# Tuning a nanobody against D-alanyl carrier protein

Target, D-alanyl carrier protein: MKEKVLEIFIEVTGNDEISEDLDLNLFDAGLLDSLAIIEVLLQLEEKLGIKLQPTDLEREDMSTVNKLTAFLENRK

Starting nanobody: QLQLVESGGGLVQAGGSMRLSCAASGSITGLMFGWHRQAPGKQRELVAAIIKDIALADDSVKGRFTISRDNTKNTVYLQMNSLKVEDTAVYYCARLEGVRKPPLYWGQGTQVTVSS

Predicted structure:
Amino acid sequence: MKEKVLEIFIEVTGNDEISEDLDLNLFDAGLLDSLAIIEVLLQLEEKLGIKLQPTDLEREDMSTVNKLTAFLENRK
Amino acid sequence: QLQLVESGGGLVQAGGSMRLSCAASGSITGLMFGWHRQAPGKQRELVAAIIKDIALADDSVKGRFTISRDNTKNTVYLQMNSLKVEDTAVYYCARLEGVRKPPLYWGQGTQVTVSS
Repeated sequence: MKEKVLEIFIEVTGNDEISEDLDLNLFDAGLLDSLAIIEVLLQLEEKLGIKLQPTDLEREDMSTVNKLTAFLENRK
Repeated sequence: QLQLVESGGGLVQAGGSMRLSCAASGSITGLMFGWHRQAPGKQRELVAAIIKDIALADDSVKGRFTISRDNTKNTVYLQMNSLKVEDTAVYYCARLEGVRKPPLYWGQGTQVTVSS
């Protein structure tokens, strides 16, 4: 799960240094913004088969690799 | 390339609502679209984007603007509520490849004027 989330964030942000700190807040770092969430959600469906609407999570639930991973693992 | 034709703009009082339409010349299924706006003397900015059933708005208009689509009518919509004078701009429908990339092409735009 974590490896797939990392891959998605690297692709959306274009930044592979995210792998060096899985607790980096991607919104605070300027690597994500609210509109980029649409591309993250699209890739969650395409790569993992997980369908989410923006209303299914909060910005904080996806602010780091580790937080989104935990959200997806606890969602079941 | 799809032709995109915006409509629904005009004059509205602050606090009011308006719905913009973007009629496409062909199928929009599976394509990403956005609404941009350009105020006088300012840069064009993306305010909302949609692909499939996933729709989001920029933080500056979150809770007030909602993008939607009707694939059977080949139309993309922007519902604007609680309008402010600062929302006065030309609004453009655009075909997107991604929210961080320049749009592939634009419509002609529709003027929205919000009066105090």

The site is largely helical. Target residues Leu35, Ile37, Ile38, Leu41, Leu42 and Pro54 form a hydrophobic patch, bordered by Asp33, Ser34, Glu39, Glu45, Gln53 and Arg59. The binder lays CDR2 across this patch, while CDR3 reaches target Leu31, Leu35 and Glu39. Numbering runs sequentially along each chain and follows no antibody scheme.

Every structure and binding change here is a computed prediction, not a measurement. Each candidate is compared with the baseline, the best design so far, and only a predicted improvement is carried forward.

## 1. A57Y

Binder Ala57, in CDR2, only grazes target Ser34 and Leu35. Should A57Y be expected to gain binding?

No, it is predicted to lose a great deal. The candidate has no reliable modelled pose, so its contacts cannot be read. A bulky ring may not fit where a methyl group did.

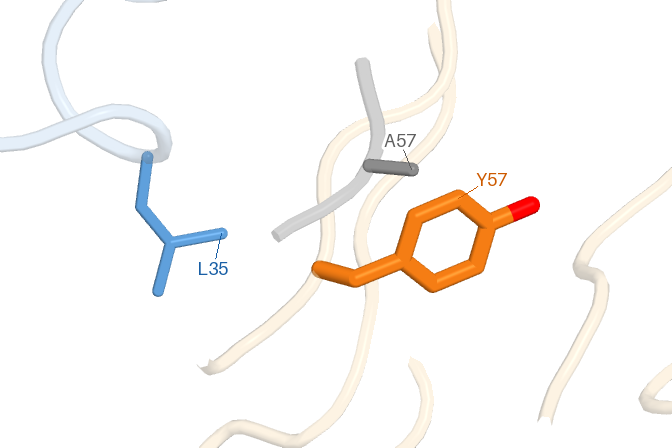
A57Y beside target Leu35, with the old side chain gray, the new one orange and target residues blue. Here and below, any dashes link polar atoms that lie close in one sampled model; the text counts only contacts that most of the models share.

## 2. R100D

Binder Arg100, in CDR3, hydrogen-bonds to the backbone of target Leu31. Is R100D predicted to be the better binder?

No, it is predicted to be far worse, with no convincing placement on the target. A plausible cause is repulsion between the new carboxylate and target Asp33 and Glu39.

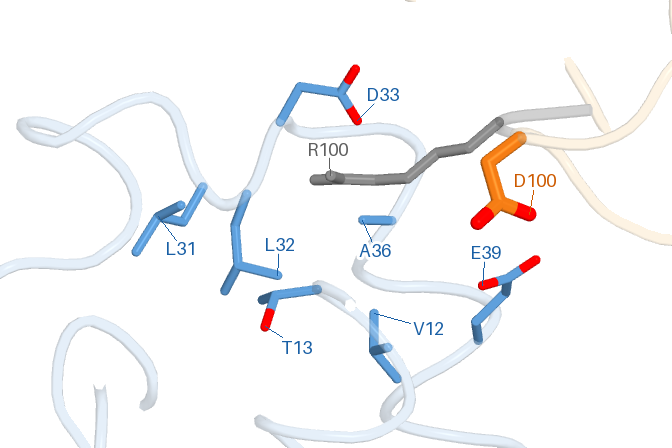
R100D with target Leu31, Asp33 and Glu39.

## 3. V99L

Binder Val99, in CDR3, rests against target Leu35 and Glu39, and its backbone hydrogen-bonds to Glu39. Briefly, what does V99L do to predicted binding?

It impairs it severely, and no dependable complex emerges. Leucine is hydrophobic too, but it is longer and branches farther from the backbone, which suggests that shape matters here.

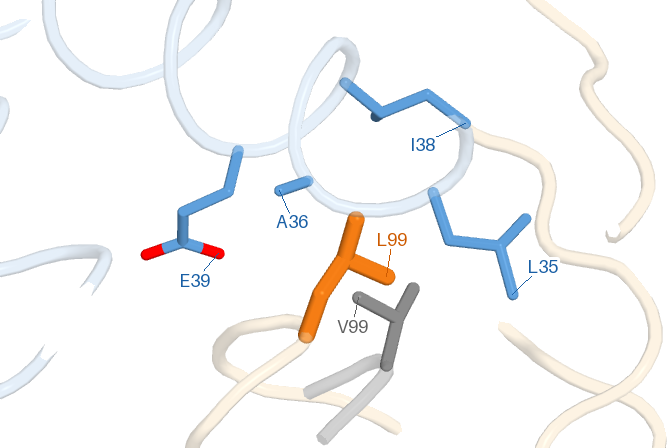
V99L with target Leu35, Ala36 and Glu39.

## 4. I51A

Binder Ile51, in CDR2, lies against target Ile38 and Leu42. If I51A is introduced, what happens to predicted binding?

It increases, and I51A becomes the baseline. Ala51 still touches both residues, and binder Ile54 now reaches target Leu42. The smaller side chain may let its neighbour settle closer to the helix.

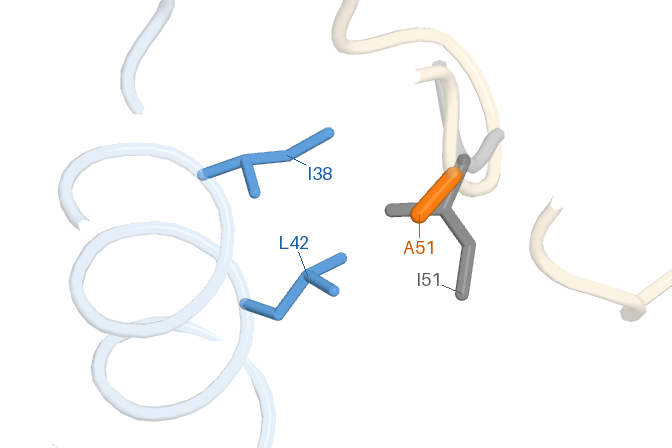
I51A with target Ile38 and Leu42.

## 5. R100L

In this baseline, binder Arg100 still bonds to the backbone of target Leu31. Should R100L be expected to gain binding?

No, predicted binding is about the same, so Arg100 stays. Leu100 meets target Val12 and Ala36, and binder Leu56 gains target Leu35, but binder Asp59 loses its hydrogen bond to target Ser34. New packing may roughly offset the lost polar contacts.

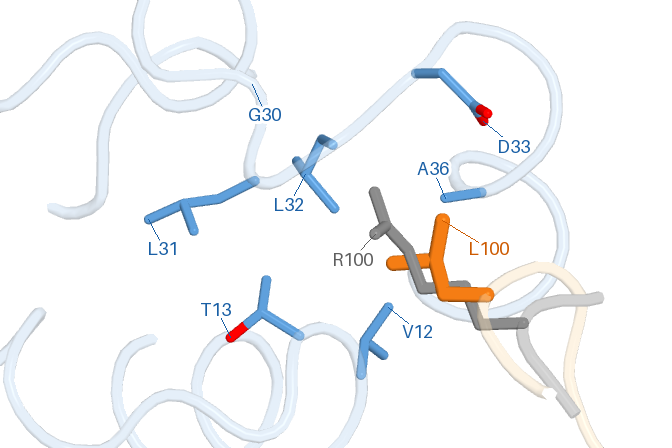
R100L with target Val12, Leu31 and Ala36.

## 6. V99D

Binder Val99 contacts target Leu35 and Glu39, with a backbone hydrogen bond to the latter. Is V99D predicted to be the better binder?

No, it is predicted to be worse. Asp99 keeps the backbone bond and touches target Leu35 and Ala36, but sits near the like charges of Asp33 and Glu39. Among other shifts, binder Asp53 loses a hydrogen bond to target Gln53. Repulsion probably adds to the cost of losing valine's shape.

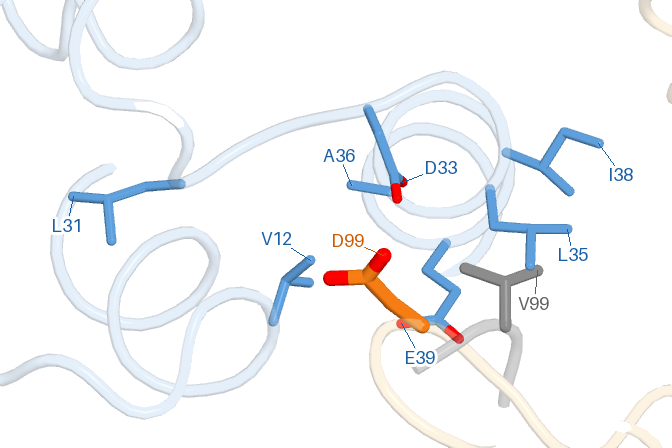
V99D with target Asp33, Leu35 and Glu39.

## 7. R100H

Binder Arg100 extends a long, positive side chain toward the backbone of target Leu31. Briefly, what does R100H do to predicted binding?

It improves it, making I51A/R100H the baseline. His100 only brushes target Asp33, Ala36 and Glu39, so the contacts do not explain the gain. Arginine's hydrogen bond appears to be dispensable.

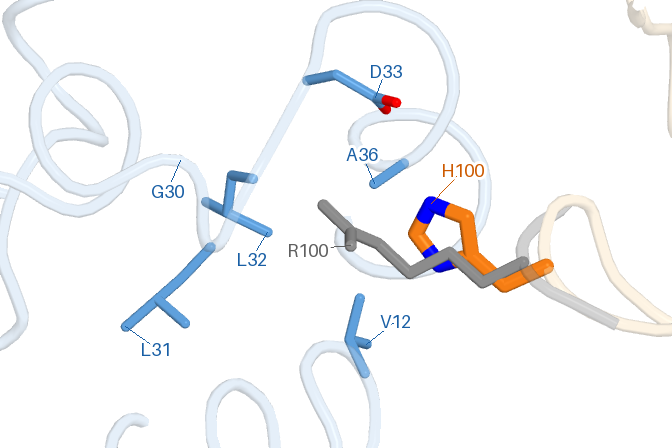
R100H with target Leu31, Asp33 and Ala36.

## 8. D58W

Binder Asp58, in CDR2, sits against target Leu35. If D58W is introduced, what happens to predicted binding?

It drops sharply. Trp58 touches target Ser34 and Leu35, but binder Leu46 leaves Leu35, binder Ala51 leaves Ile38, and binder Asp53 loses a hydrogen bond to Gln53. The large ring seems to make its contacts by displacing others.

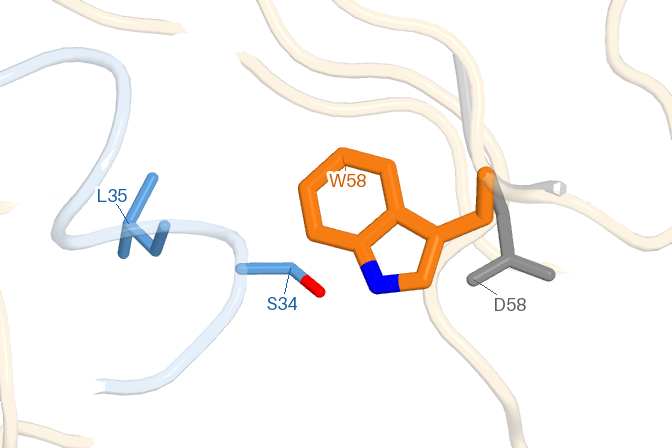
D58W with target Ser34 and Leu35, the old binder laid onto the new pose.

## 9. A57Y

With I51A/R100H in place, binder Ala57 still skims target Ser34 and Leu35. Should A57Y be expected to gain binding on this baseline?

No, the predicted loss is again large, with no trustworthy pose. The two retained mutations apparently create no room for tyrosine.

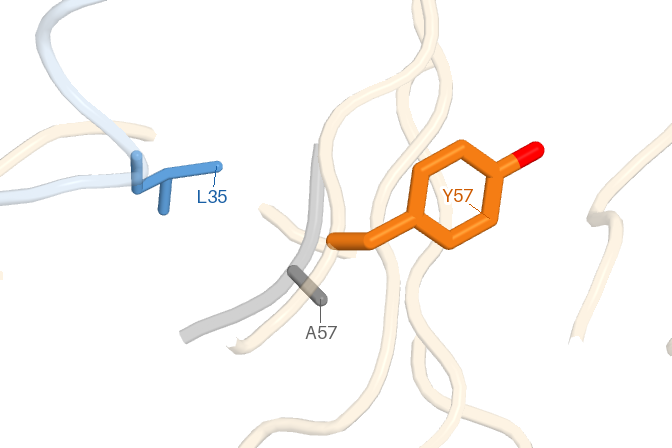
A57Y with target Leu35.

## 10. V99N

Binder Val99 now lies against target Leu35 and Ala36, keeping its backbone bond to Glu39. Is V99N predicted to be the better binder?

No, it is predicted to be worse. Asn99 adds hydrogen bonds to the backbones of target Val12 and Leu31 but leaves Leu35. Binder Ala51, Asp53 and Asp58 each lose a contact, although other residues gain some. Since asparagine is uncharged, valine's compact, nonpolar shape seems to matter in its own right.

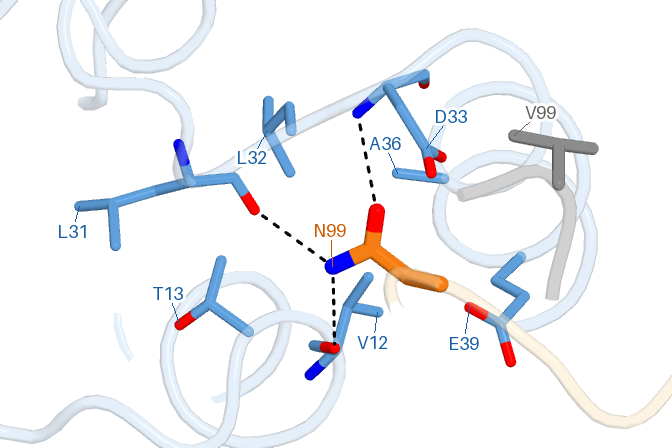
V99N with target Val12, Leu31 and Glu39, the old binder laid onto the new pose.

## 11. I54H

Binder Ile54, in CDR2, nestles among target Ile38, Leu41, Leu42 and Pro54. Briefly, what does I54H do to predicted binding?

It impairs it greatly. His54 hydrogen-bonds to target Glu45 and the Leu52 backbone but leaves Pro54. Binder Asp53 loses its bonds to target Gln53 and approaches the like charge of Glu45. A polar ring probably suits this hydrophobic cluster poorly.

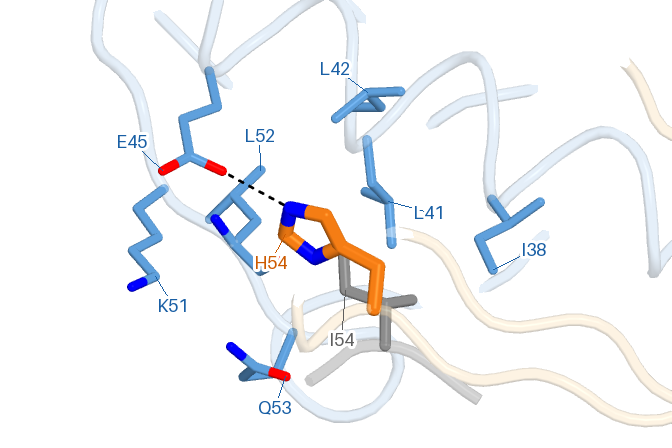
I54H with target Ile38, Leu41, Leu42, Glu45 and Leu52.

## 12. A57I

Binder Ala57 makes only glancing contact with target Ser34 and Leu35. If A57I is introduced, what happens to predicted binding?

It falls steeply, and the binder cannot be placed reliably. An aliphatic side chain fares as badly as the aromatic one, pointing to size as the likely problem.

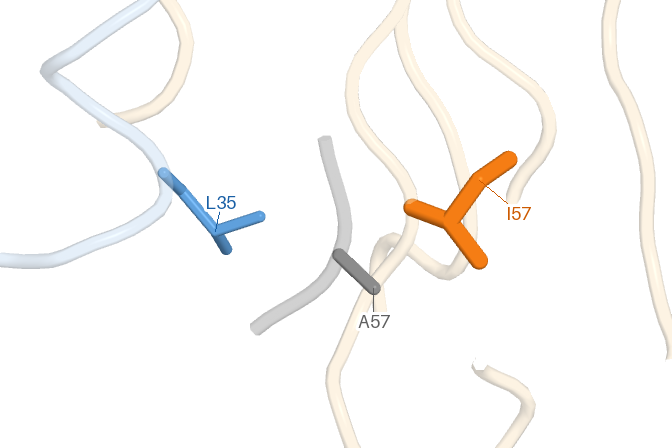
A57I with target Leu35.

## 13. I54T

Binder Ile54 fills the space between target Ile38, Leu41, Leu42 and Pro54. Should I54T be expected to gain binding?

No, a large loss is predicted, with no credible pose. Threonine keeps isoleucine's branching but is shorter and carries a hydroxyl. Together with I54H, this suggests a need for well-fitted nonpolar bulk.

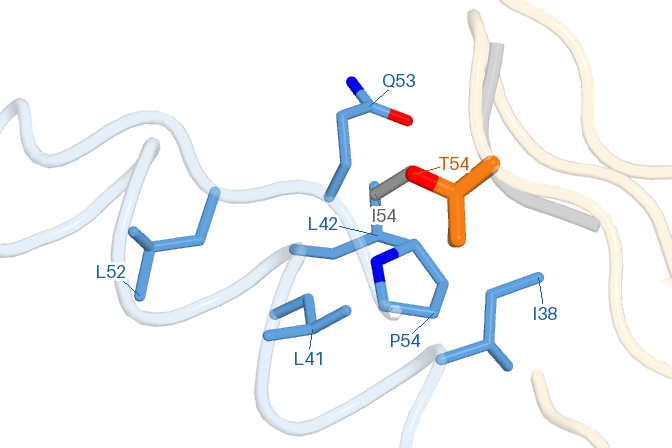
I54T with target Ile38, Leu41, Leu42 and Pro54.

## 14. A55F

Binder Ala55, in CDR2, hardly reaches target Pro54. Is A55F predicted to be the better binder?

No, it is predicted to be worse. Phe55 also only grazes Pro54, while binder Asp53 loses its backbone hydrogen bond to target Gln53. The ring may disturb the loop while adding no useful packing.

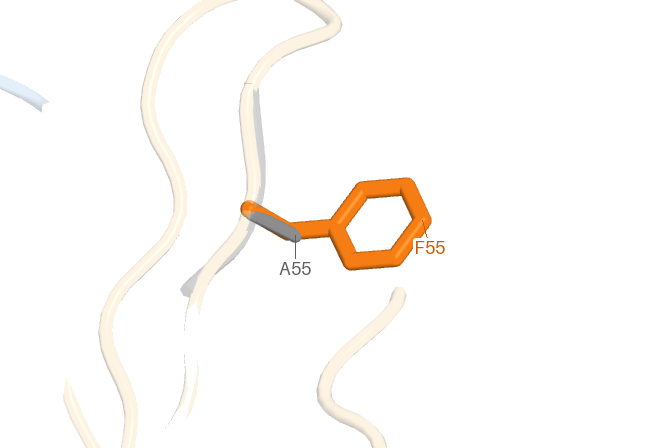
A55F, with no target residue close enough to be drawn.

## 15. A57R

Binder Ala57 sits just within reach of target Ser34 and Leu35. Briefly, what does A57R do to predicted binding?

It impairs it badly, leaving no reliable pose. Aromatic, aliphatic and charged replacements have now behaved alike, so this position probably needs to stay small.

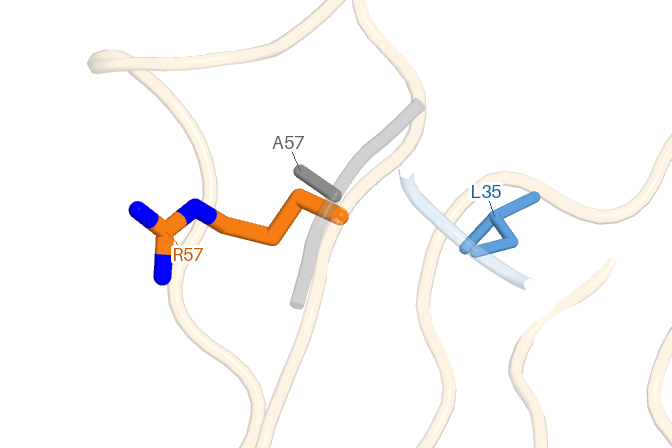
A57R with target Leu35.

## 16. D58V

Binder Asp58 leans on target Leu35. If D58V is introduced, what happens to predicted binding?

It decreases. Val58 keeps that contact and binder Leu56 joins it, but binder Asp53 loses its backbone bond to target Gln53. Aspartate may help hold CDR2 in position, though the contacts do not show how.

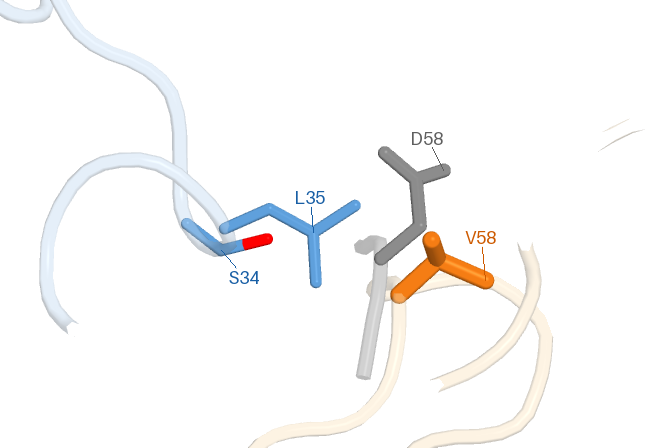
D58V with target Ser34 and Leu35.

## 17. L56M

Binder Leu56, in CDR2, presses against target Ile37, Ile38 and Pro54. Should L56M be expected to gain binding?

Yes, a gain is predicted, and I51A/L56M/R100H becomes the baseline. Met56 keeps those contacts and adds target Ser34 and Leu35, although binder Ala51 loses touch with Ile38. Methionine's flexible, unbranched chain probably follows the helix surface better.

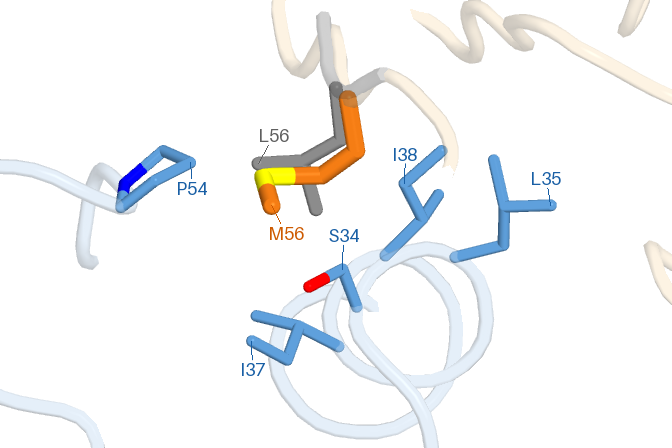
L56M with target Ser34, Leu35, Ile37, Ile38 and Pro54.

## 18. G98Y

Binder Gly98, in CDR3, lightly brushes target Glu39. Is G98Y predicted to be the better binder?

No, it is predicted to be comparable, so Gly98 stays. Tyr98 lies against Glu39. There seems to be room for a ring, but little benefit in covering this charged edge.

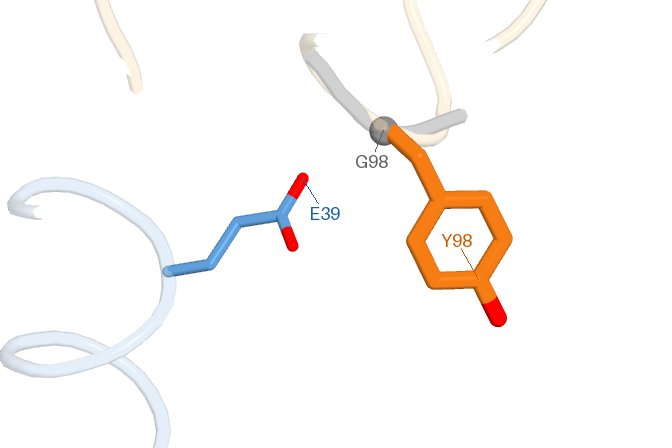
G98Y with target Glu39.

## The resulting design

The best design is I51A/L56M/R100H. It is predicted to bind far better than the start, with moderate confidence in the modelled interface.

Final sequence: QLQLVESGGGLVQAGGSMRLSCAASGSITGLMFGWHRQAPGKQRELVAAIAKDIAMADDSVKGRFTISRDNTKNTVYLQMNSLKVEDTAVYYCARLEGVHKPPLYWGQGTQVTVSS

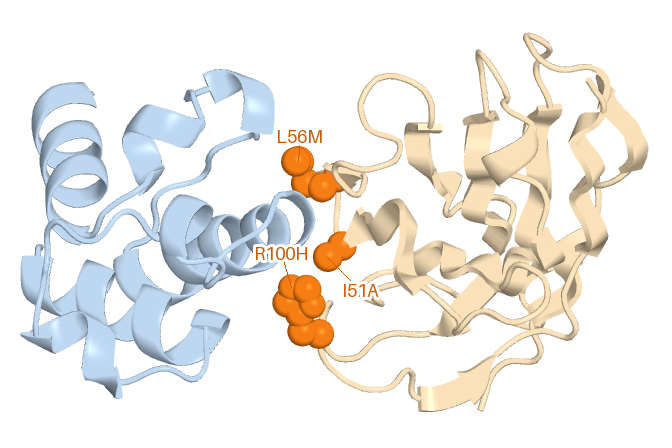
The whole final complex, with the target pale blue, the binder pale orange and the side chains that differ from the start as orange spheres.

## What this target wants from a binder

The predictions favor closely fitted nonpolar side chains on the hydrophobic patch. Binder Ile54 covers target Ile38, Leu41, Leu42 and Pro54, flexible Met56 extends the packing to target Ser34 and Leu35, and a small alanine suits binder position 51. In CDR3, compact Val99 meets target Leu35 and bonds through its backbone to Glu39.

Polar contacts surround this core. Binder Lys52 forms a salt bridge with target Glu45, and framework Asp59 pairs with target Ser34 and Arg59. Binder Asp53 hydrogen-bonds to target Gln53, a link eroded in several poorer candidates. Histidine is favored at binder position 100 and bonds to target Asp33 in the final model. Binder Asp58 outperforms both replacements tried, despite lying near that same acidic residue.

On the binder, the predictions argue against bulk at 55, 57 and 58, polar residues at 54, longer or polar residues at 99, and negative charge at 99 or 100. They favor new contacts that leave the core packing and the bonds to target Gln53 largely intact.